Designing a minibinder against an Actinophytocola xanthii immunity protein

The target is an Immunity protein 30 domain-containing protein, or possibly one domain of it: MDLSLGKFQDLLWMLVPESRTMIAEILREELDDAIEYDLHLNRSNNYALAFAVYDKLIRPVLANISEHRDLLIRCFVVIQRIIAEGNPAYDRDPVVMEILNRLDAAGQLETVNYLAPDLIALYRRMKSSW

The starting binder has 92 residues: DKFAEELSEAVVNAKSLEDFLIAQEIAVKLVKSAKKEVEEEGSSDEELEEVKKEAKKAFRIVQQKLVNQGNPALIRSKRFKKNQSSLSAIIS

Structure prediction before any mutation:
Amino acid sequence: MDLSLGKFQDLLWMLVPESRTMIAEILREELDDAIEYDLHLNRSNNYALAFAVYDKLIRPVLANISEHRDLLIRCFVVIQRIIAEGNPAYDRDPVVMEILNRLDAAGQLETVNYLAPDLIALYRRMKSSW
Amino acid sequence: DKFAEELSEAVVNAKSLEDFLIAQEIAVKLVKSAKKEVEEEGSSDEELEEVKKEAKKAFRIVQQKLVNQGNPALIRSKRFKKNQSSLSAIIS
């Protein structure tokens, strides 16, 4: 029996407990859908989860980084581990597209660089090959 | 009925992400069993809908329990306050 959500959700649950509400809501939506329509669980919507982490945890605190250093560092540790170790399609692509690309588009990569310099450098190298 | 007892125990004992996933699977099994009774034995659609409602209710109790365990400070945030009225109905 596979009792894992996948690497992104597992790391968020462990390292970023602030995200547990978002993970739990995705699981509730999957249960509701399974009960009403399919009765099979589809155990991941990593694009929706990655966007929720960006929109509700990271973006709102960028104006007060010093008060939220611990949260941001934990989020970036998860992101960096996903890029290094995550499944390319299942974990990495949602995190790159819904978090890193959005930070980039918002002009916030340099803003967070000092908290996660290795991650930002890695992202820029990945971007240069696109 | 077997899965109803299992779900009740899962609700009481849930402490971890693994327990959360177990509760989710038991809730689906409970509803699947009830759906089979409607299809094969002529049980009423009203009984099926009640089973669905109870499964969803049980899962929301597990959800709230585990979210509260993981982040007590989040209980007092603006985002948690917006959801508090619906959660109070579930808990009580």

The site is mostly helical. It includes the target's Trp13, Ala24, Leu27, Leu31 and Ile35, with Leu41 and Arg43 in a loop, and it faces the binder's helices 2 and 3. Every structure and outcome here is a computer prediction, and none comes from an experiment. Each mutant is built from and compared with the template, the best design so far.

1. What's the likely effect of K52A+R60Y? Likely a large loss in binding, so the template stays. In helix 3, Ala52 gives up the lysine's salt bridge to target Glu36 and only grazes target Ile35. Tyr60 removes a like-charge pairing with target Arg28 but hardly reaches that residue, and the binder shifts.

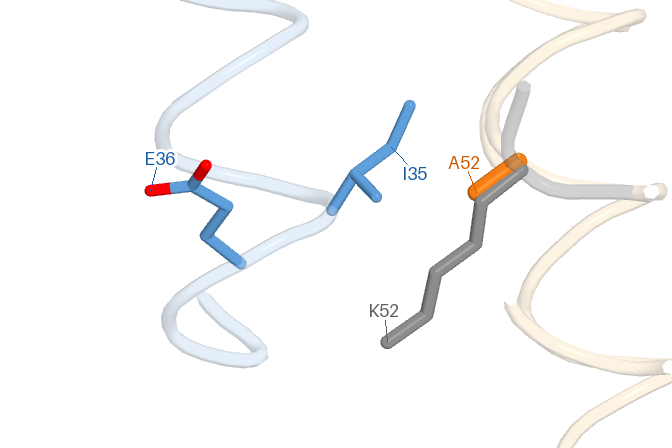
K52A near target Ile35 and Glu36, with the old side chain gray, the new one orange and target residues blue. The close-ups each come from a single predicted structure, whose polar contacts are dashed; the description keeps to bonds found in a majority of the models.

2. State how V31L+K56R alters the interaction with the target. It is predicted to be greatly diminished. Binder Leu31, in helix 2, reaches target Leu39 as well as Ile35, and binder Arg56 bridges both Asp32 and Glu36. However, binder Gln24 loses target Leu31, and binder Lys52 loses its salt bridge. The bulkier side chains may unsettle their neighbors.

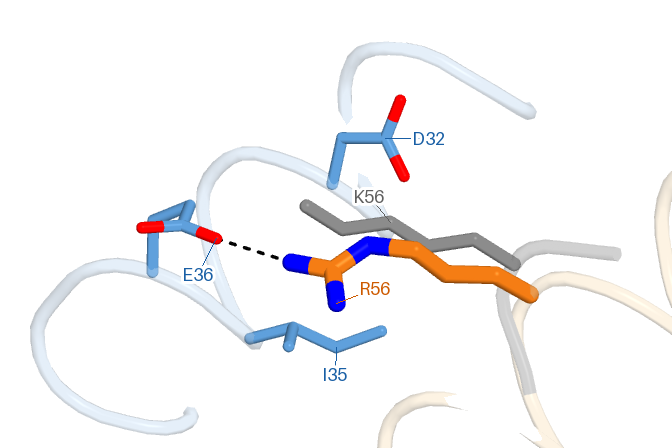
K56R with target Asp32, Ile35 and Glu36.

3. Tell me whether L17M+Q24E gains or loses affinity. It is predicted to lose a great deal, and no reliable binding mode emerges. In helix 2, Leu17 rests against target Leu5 and Trp13, while Gln24 hydrogen-bonds to target Arg43 and the Leu27 backbone. Glutamate lacks glutamine's hydrogen-bond donor, which may matter, though the methionine could also contribute.

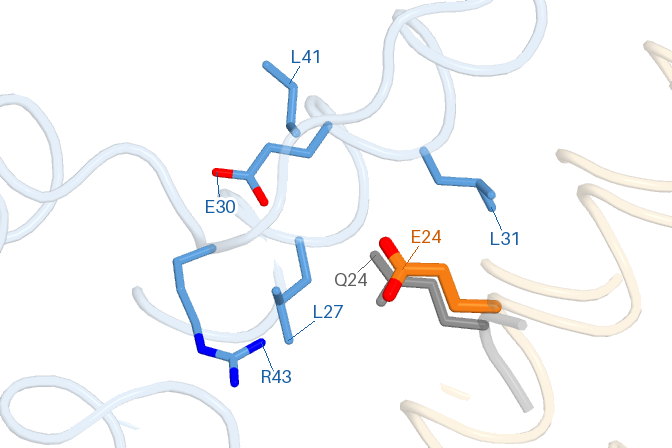
Q24E with target Leu27, Leu31, Leu41 and Arg43.

4. What's the likely effect of R60A+N71L? Likely no real change, and neither mutation is kept. Ala60 sheds both the contact with target Arg28 and the repulsion, which may cancel out. Binder position 71 stays clear of the target. Arg60 appears dispensable, casting suspicion on K52A or the added tyrosine in the first mutant.

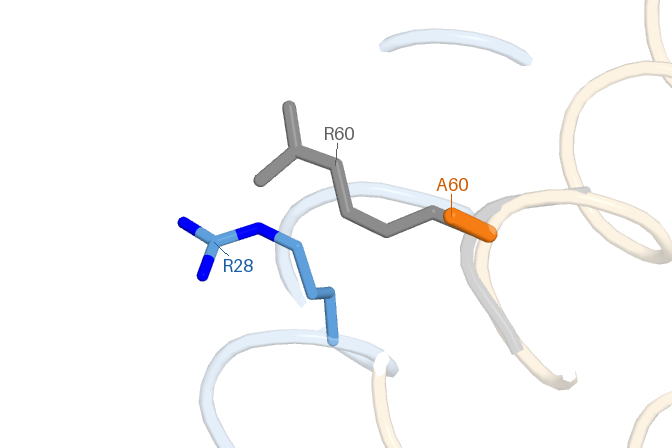
R60A with target Arg28.

5. State how V31L+Q63F alters the interaction. It is predicted to be greatly diminished, with no dependable placement of the binder. In the template, binder Val31 meets target Ile35 and binder Gln63 meets target Ala24. Both replacements add bulk, so crowding is plausible. V31L has now appeared in two heavy losses, though never alone.

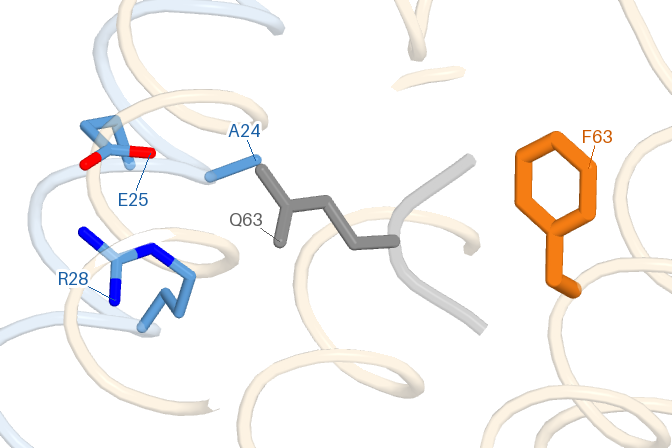
Q63F laid onto the earlier design's pose, with target Ala24, Glu25 and Arg28.

6. Tell me whether I22V+R79F gains or loses affinity. Neither; predicted affinity is about the same, and the template stays. Binder Val22 touches target Leu3 as isoleucine did. Phe79, in helix 3, finds new contacts with target Leu15 and Arg74, but binder Arg76 also comes near Arg74, and repulsion may offset any benefit.

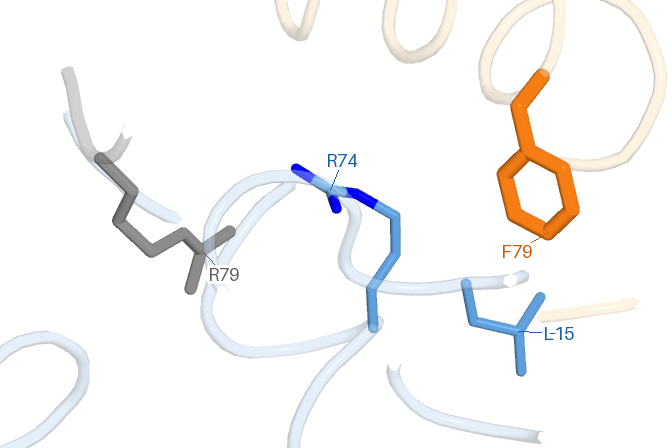
R79F with target Leu15 and Arg74, the old binder laid onto the new pose.

7. What's the likely effect of L17F+N71I? Likely a gain in binding, and this mutant becomes the template. Binder Phe17 leaves target Leu5, keeps Trp13 and adds Gln9, Asp10, Ile23 and Leu27. The binder shifts, and its Leu21 gains a backbone hydrogen bond to target Arg43. Binder Ile71 makes no lasting contact, so the broad aromatic ring is the likelier cause, although it is not tested alone.

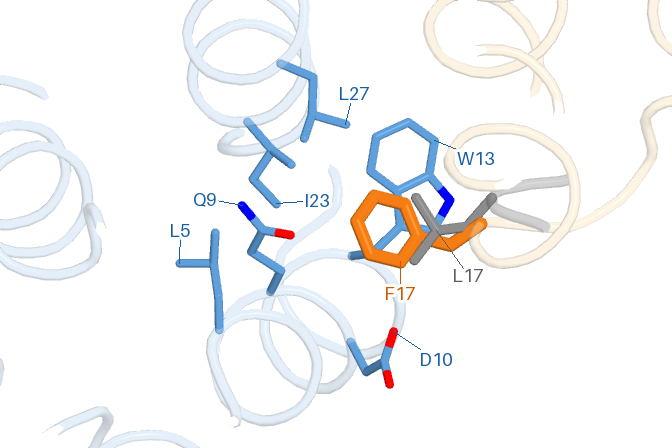
L17F with target Leu5, Gln9, Asp10, Trp13, Ile23 and Leu27.

8. State how L21I+V28T alters the interaction. It is predicted to be diminished. In helix 2, Ile21 still meets target Leu27 and Arg43, but the backbone hydrogen bond disappears as the binder moves. Thr28 only brushes target Ala34 and Leu41, where valine sat snugly. Its hydroxyl probably suits this nonpolar patch poorly.

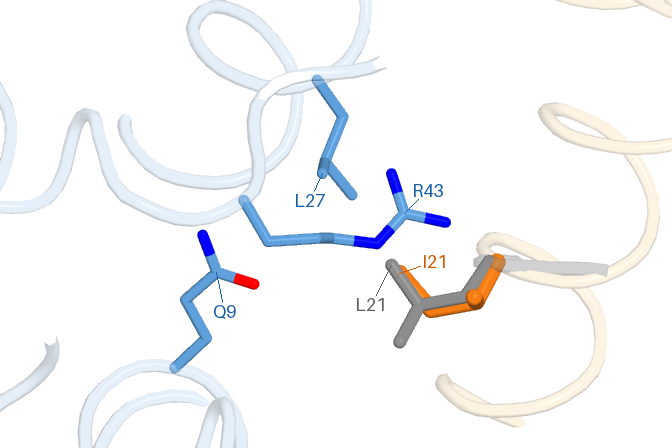
L21I with target Gln9, Leu27 and Arg43.

9. Tell me whether K35L+R60S gains or loses affinity. It is predicted to lose heavily. Lys35, in helix 2, forms a salt bridge with target Asp38 and a hydrogen bond to the target's Ile35 backbone; leucine can make neither. Binder Ser60 scarcely reaches target Arg28, and the binder shifts. Since alanine was tolerated at 60, the missing lysine is the stronger suspect.

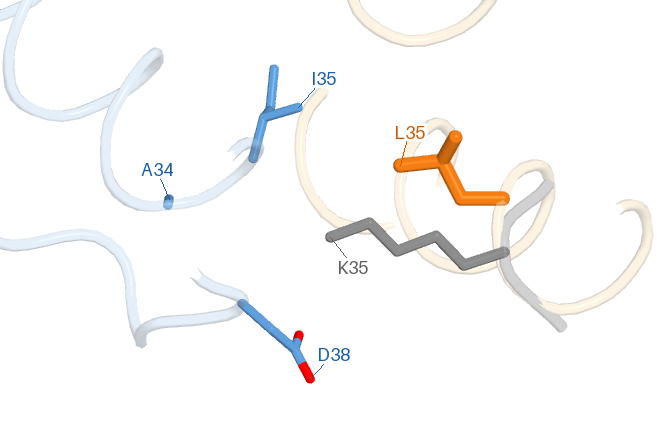
K35L with target Ala34, Ile35 and Asp38.

10. What's the likely effect of V28L+P72E? Likely a gain in binding, and both mutations join the template. Binder Leu28 keeps target Ala34 and Leu41 and extends to Ile35, apparently filling the patch better. Binder Glu72 stays off the target, but removing proline may change helix 3, whose Lys81 now bridges to target Asp70. Either mutation could be responsible.

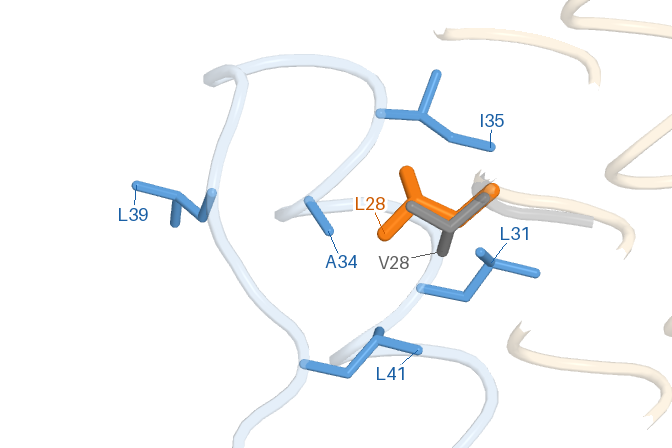
V28L with target Leu31, Ala34, Ile35, Leu39 and Leu41.

11. State how L21W+G70A alters the interaction. It is predicted to be greatly diminished. Binder Trp21 hydrogen-bonds to target Gln9 but loses Leu27 and the backbone bond to Arg43. Binder Gln24 also loses its bond to Arg43, suggesting that the big ring disturbs this cluster. Ala70, in helix 3, leans on target Arg20, which glycine only skimmed.

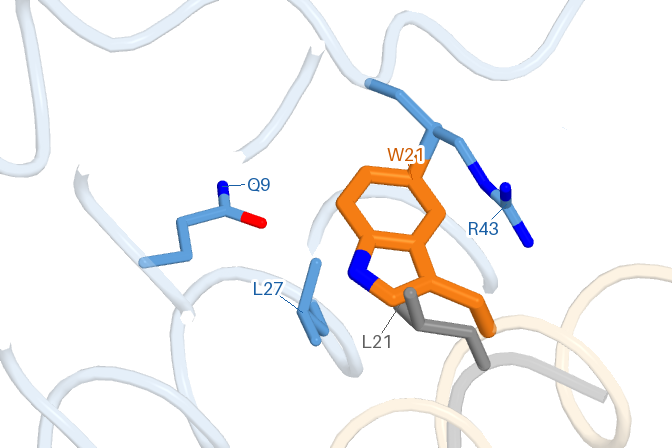
L21W with target Gln9, Leu27 and Arg43.

12. Tell me whether L21N+K56R gains or loses affinity. It is predicted to lose affinity. Polar Asn21 makes little contact with target Leu27, and both it and binder Gln24 lose their hydrogen bonds to target Arg43. Binder Arg56 trades a salt bridge with target Glu36 for one with Asp32. Leucine's size and shape seem hard to replace at 21.

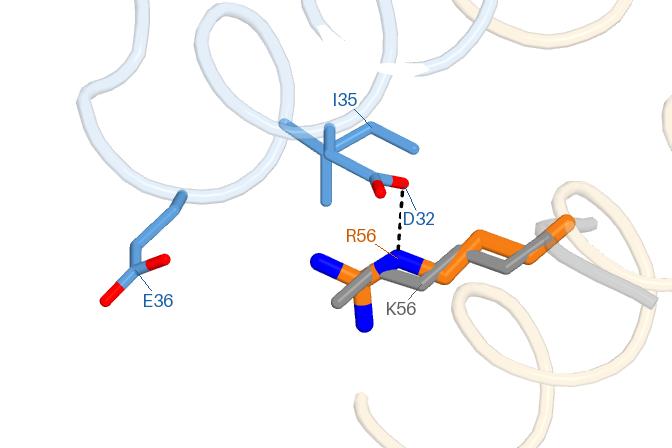
K56R with target Asp32, Ile35 and Glu36.

13. What's the likely effect of F17Y+Q24Y? Likely a large loss in binding, with no trustworthy complex. Binder Tyr17 adds a hydroxyl to a ring that was closely surrounded, and Tyr24 replaces the amide that bonded to target Leu27 and Arg43. Either might be too bulky.

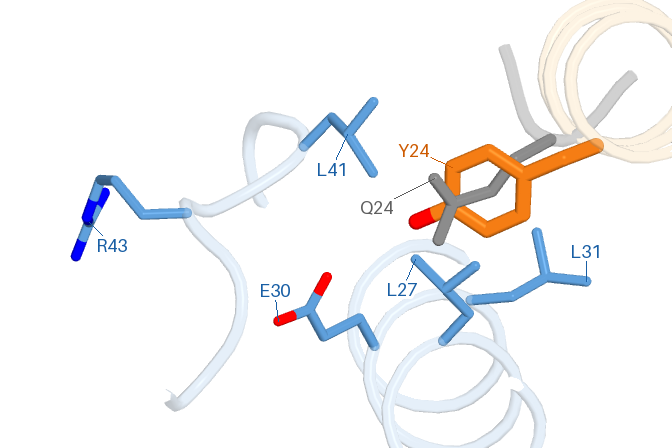
Q24Y with target Leu27, Leu31, Leu41 and Arg43.

14. State how F17D+Q24T alters the interaction. It is predicted to be greatly diminished, again without a settled binding mode. Binder Asp17 would put a negative charge near target Asp10 and remove the ring beside Trp13. Thr24 is probably too short for glutamine's hydrogen bonds. The two effects cannot be separated.

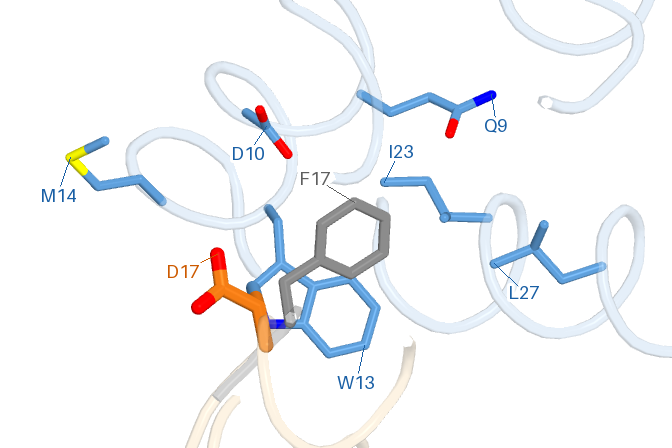
F17D with target Gln9, Asp10, Trp13, Ile23 and Leu27.

15. Tell me whether E25F+K35A gains or loses affinity. It is predicted to lose heavily. Binder Phe25 touches target Leu3 and Ser4 but forfeits the salt bridge to Arg43, and binder Leu21 loses Arg43 too. Ala35 cannot bond to the target's Ile35 backbone. New nonpolar contact seems a poor exchange for these polar links.

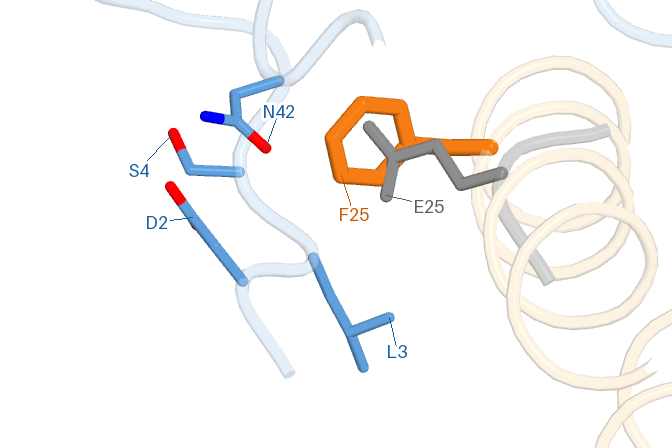
E25F with target Asp2, Leu3, Ser4 and Asn42, the old binder laid onto the new pose.

16. What's the likely effect of I22K+Q63T? Likely a gain in binding, making this the new template. Binder Ile22 only grazed target Arg43, and Lys22 has no lasting contact. Binder Thr63 keeps target Ala24 but drops a hydrogen bond to target Glu25. The contacts do not explain the gain.

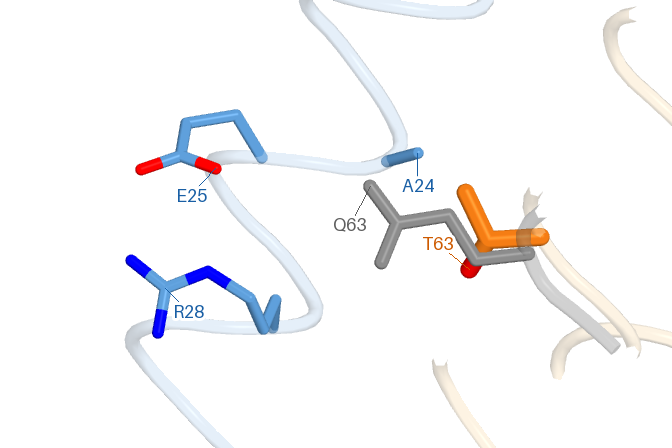
Q63T with target Ala24, Glu25 and Arg28.

17. State how F17L+V67I alters the interaction. It is predicted to be greatly diminished. Binder Leu17 returns to target Leu5 and Trp13, abandoning Gln9, Asp10, Ile23 and Leu27. Ile67, in helix 3, adds target Ala24 to valine's contacts with Arg20 and Thr21. The result supports the value of Phe17, though Ile67 may share the blame.

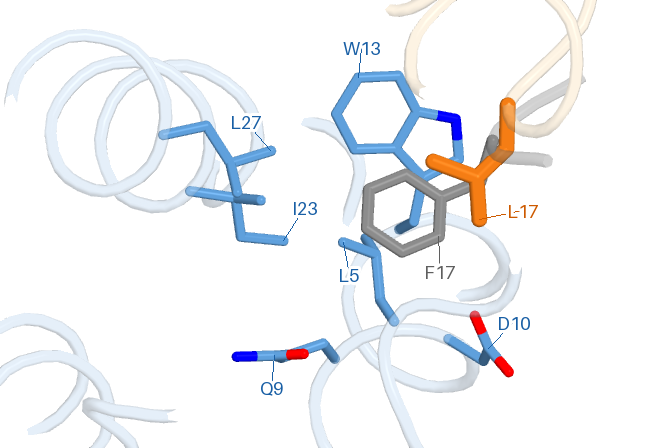
F17L with target Leu5, Gln9, Asp10, Trp13, Ile23 and Leu27.

18. Tell me whether L28E+L66F gains or loses affinity. It is predicted to lose affinity. Binder Glu28 loses target Ile35 and brings a charge against Ala34 and Leu41. Phe66, in helix 3, keeps leucine's contact with target Trp13 and its backbone bond to Arg20. As with threonine, polarity at 28 is the likelier problem.

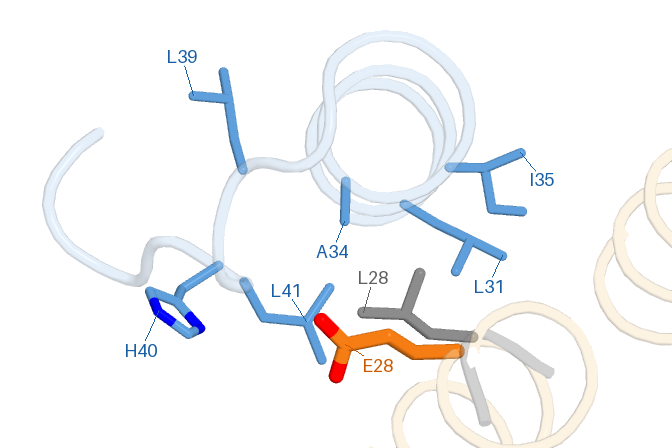
L28E with target Leu31, Ala34, Ile35, Leu39 and Leu41.

19. What's the likely effect of F20L+D45E? Likely no real change, so the template stays. Leu20, in helix 2, loses target Ala24 but keeps Trp13 and Leu27, and binder Lys32 gains a salt bridge to target Asp38. Binder position 45 stays away from the target. A ring seems optional at 20.

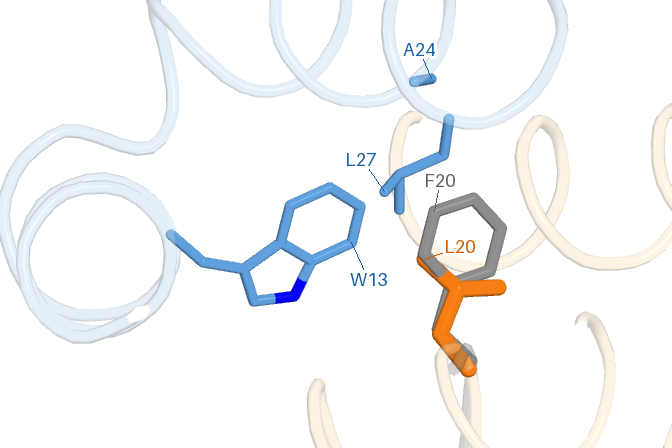
F20L with target Trp13, Ala24 and Leu27.

The best design is the sixteenth mutant, carrying L17F+I22K+V28L+Q63T+N71I+P72E. It has a confidently modelled interface and is predicted to bind far better than the start: DKFAEELSEAVVNAKSFEDFLKAQEIALKLVKSAKKEVEEEGSSDEELEEVKKEAKKAFRIVTQKLVNQGIEALIRSKRFKKNQSSLSAIIS

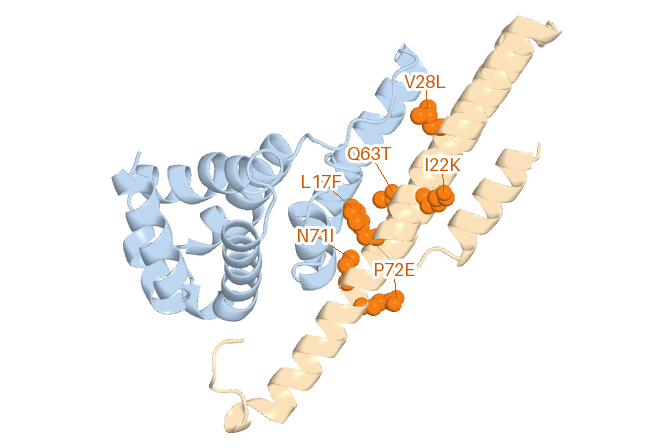
The final complex, with the target pale blue, the binder pale orange and side chains that differ from the start as orange spheres.

Because the mutations come in pairs, preferences at single positions are inferences. The predictions favor a binder that covers the target's nonpolar surface with well-fitted side chains: phenylalanine at 17 beside Trp13 and Ile23, phenylalanine or leucine at 20, leucine at 21 against Leu27, and leucine at 28 against Ala34, Ile35 and Leu41. Compact residues suit binder positions 31 and 63, with valine facing target Ile35 and threonine facing target Ala24. Binder Phe59, Leu66 and Val67 extend the interface along helix 3.

The predictions also favor keeping the polar links: binder Gln24 to the target's Leu27 backbone and Arg43, binder Glu25 to Arg43, and binder Lys35 to Asp38, along with the lysines at 52 and 56 beside target Ile35. They argue against polar side chains at 21 or 28, extra bulk at 21, 31 or 63, arginine at 56, and trading a salt bridge for nonpolar contact.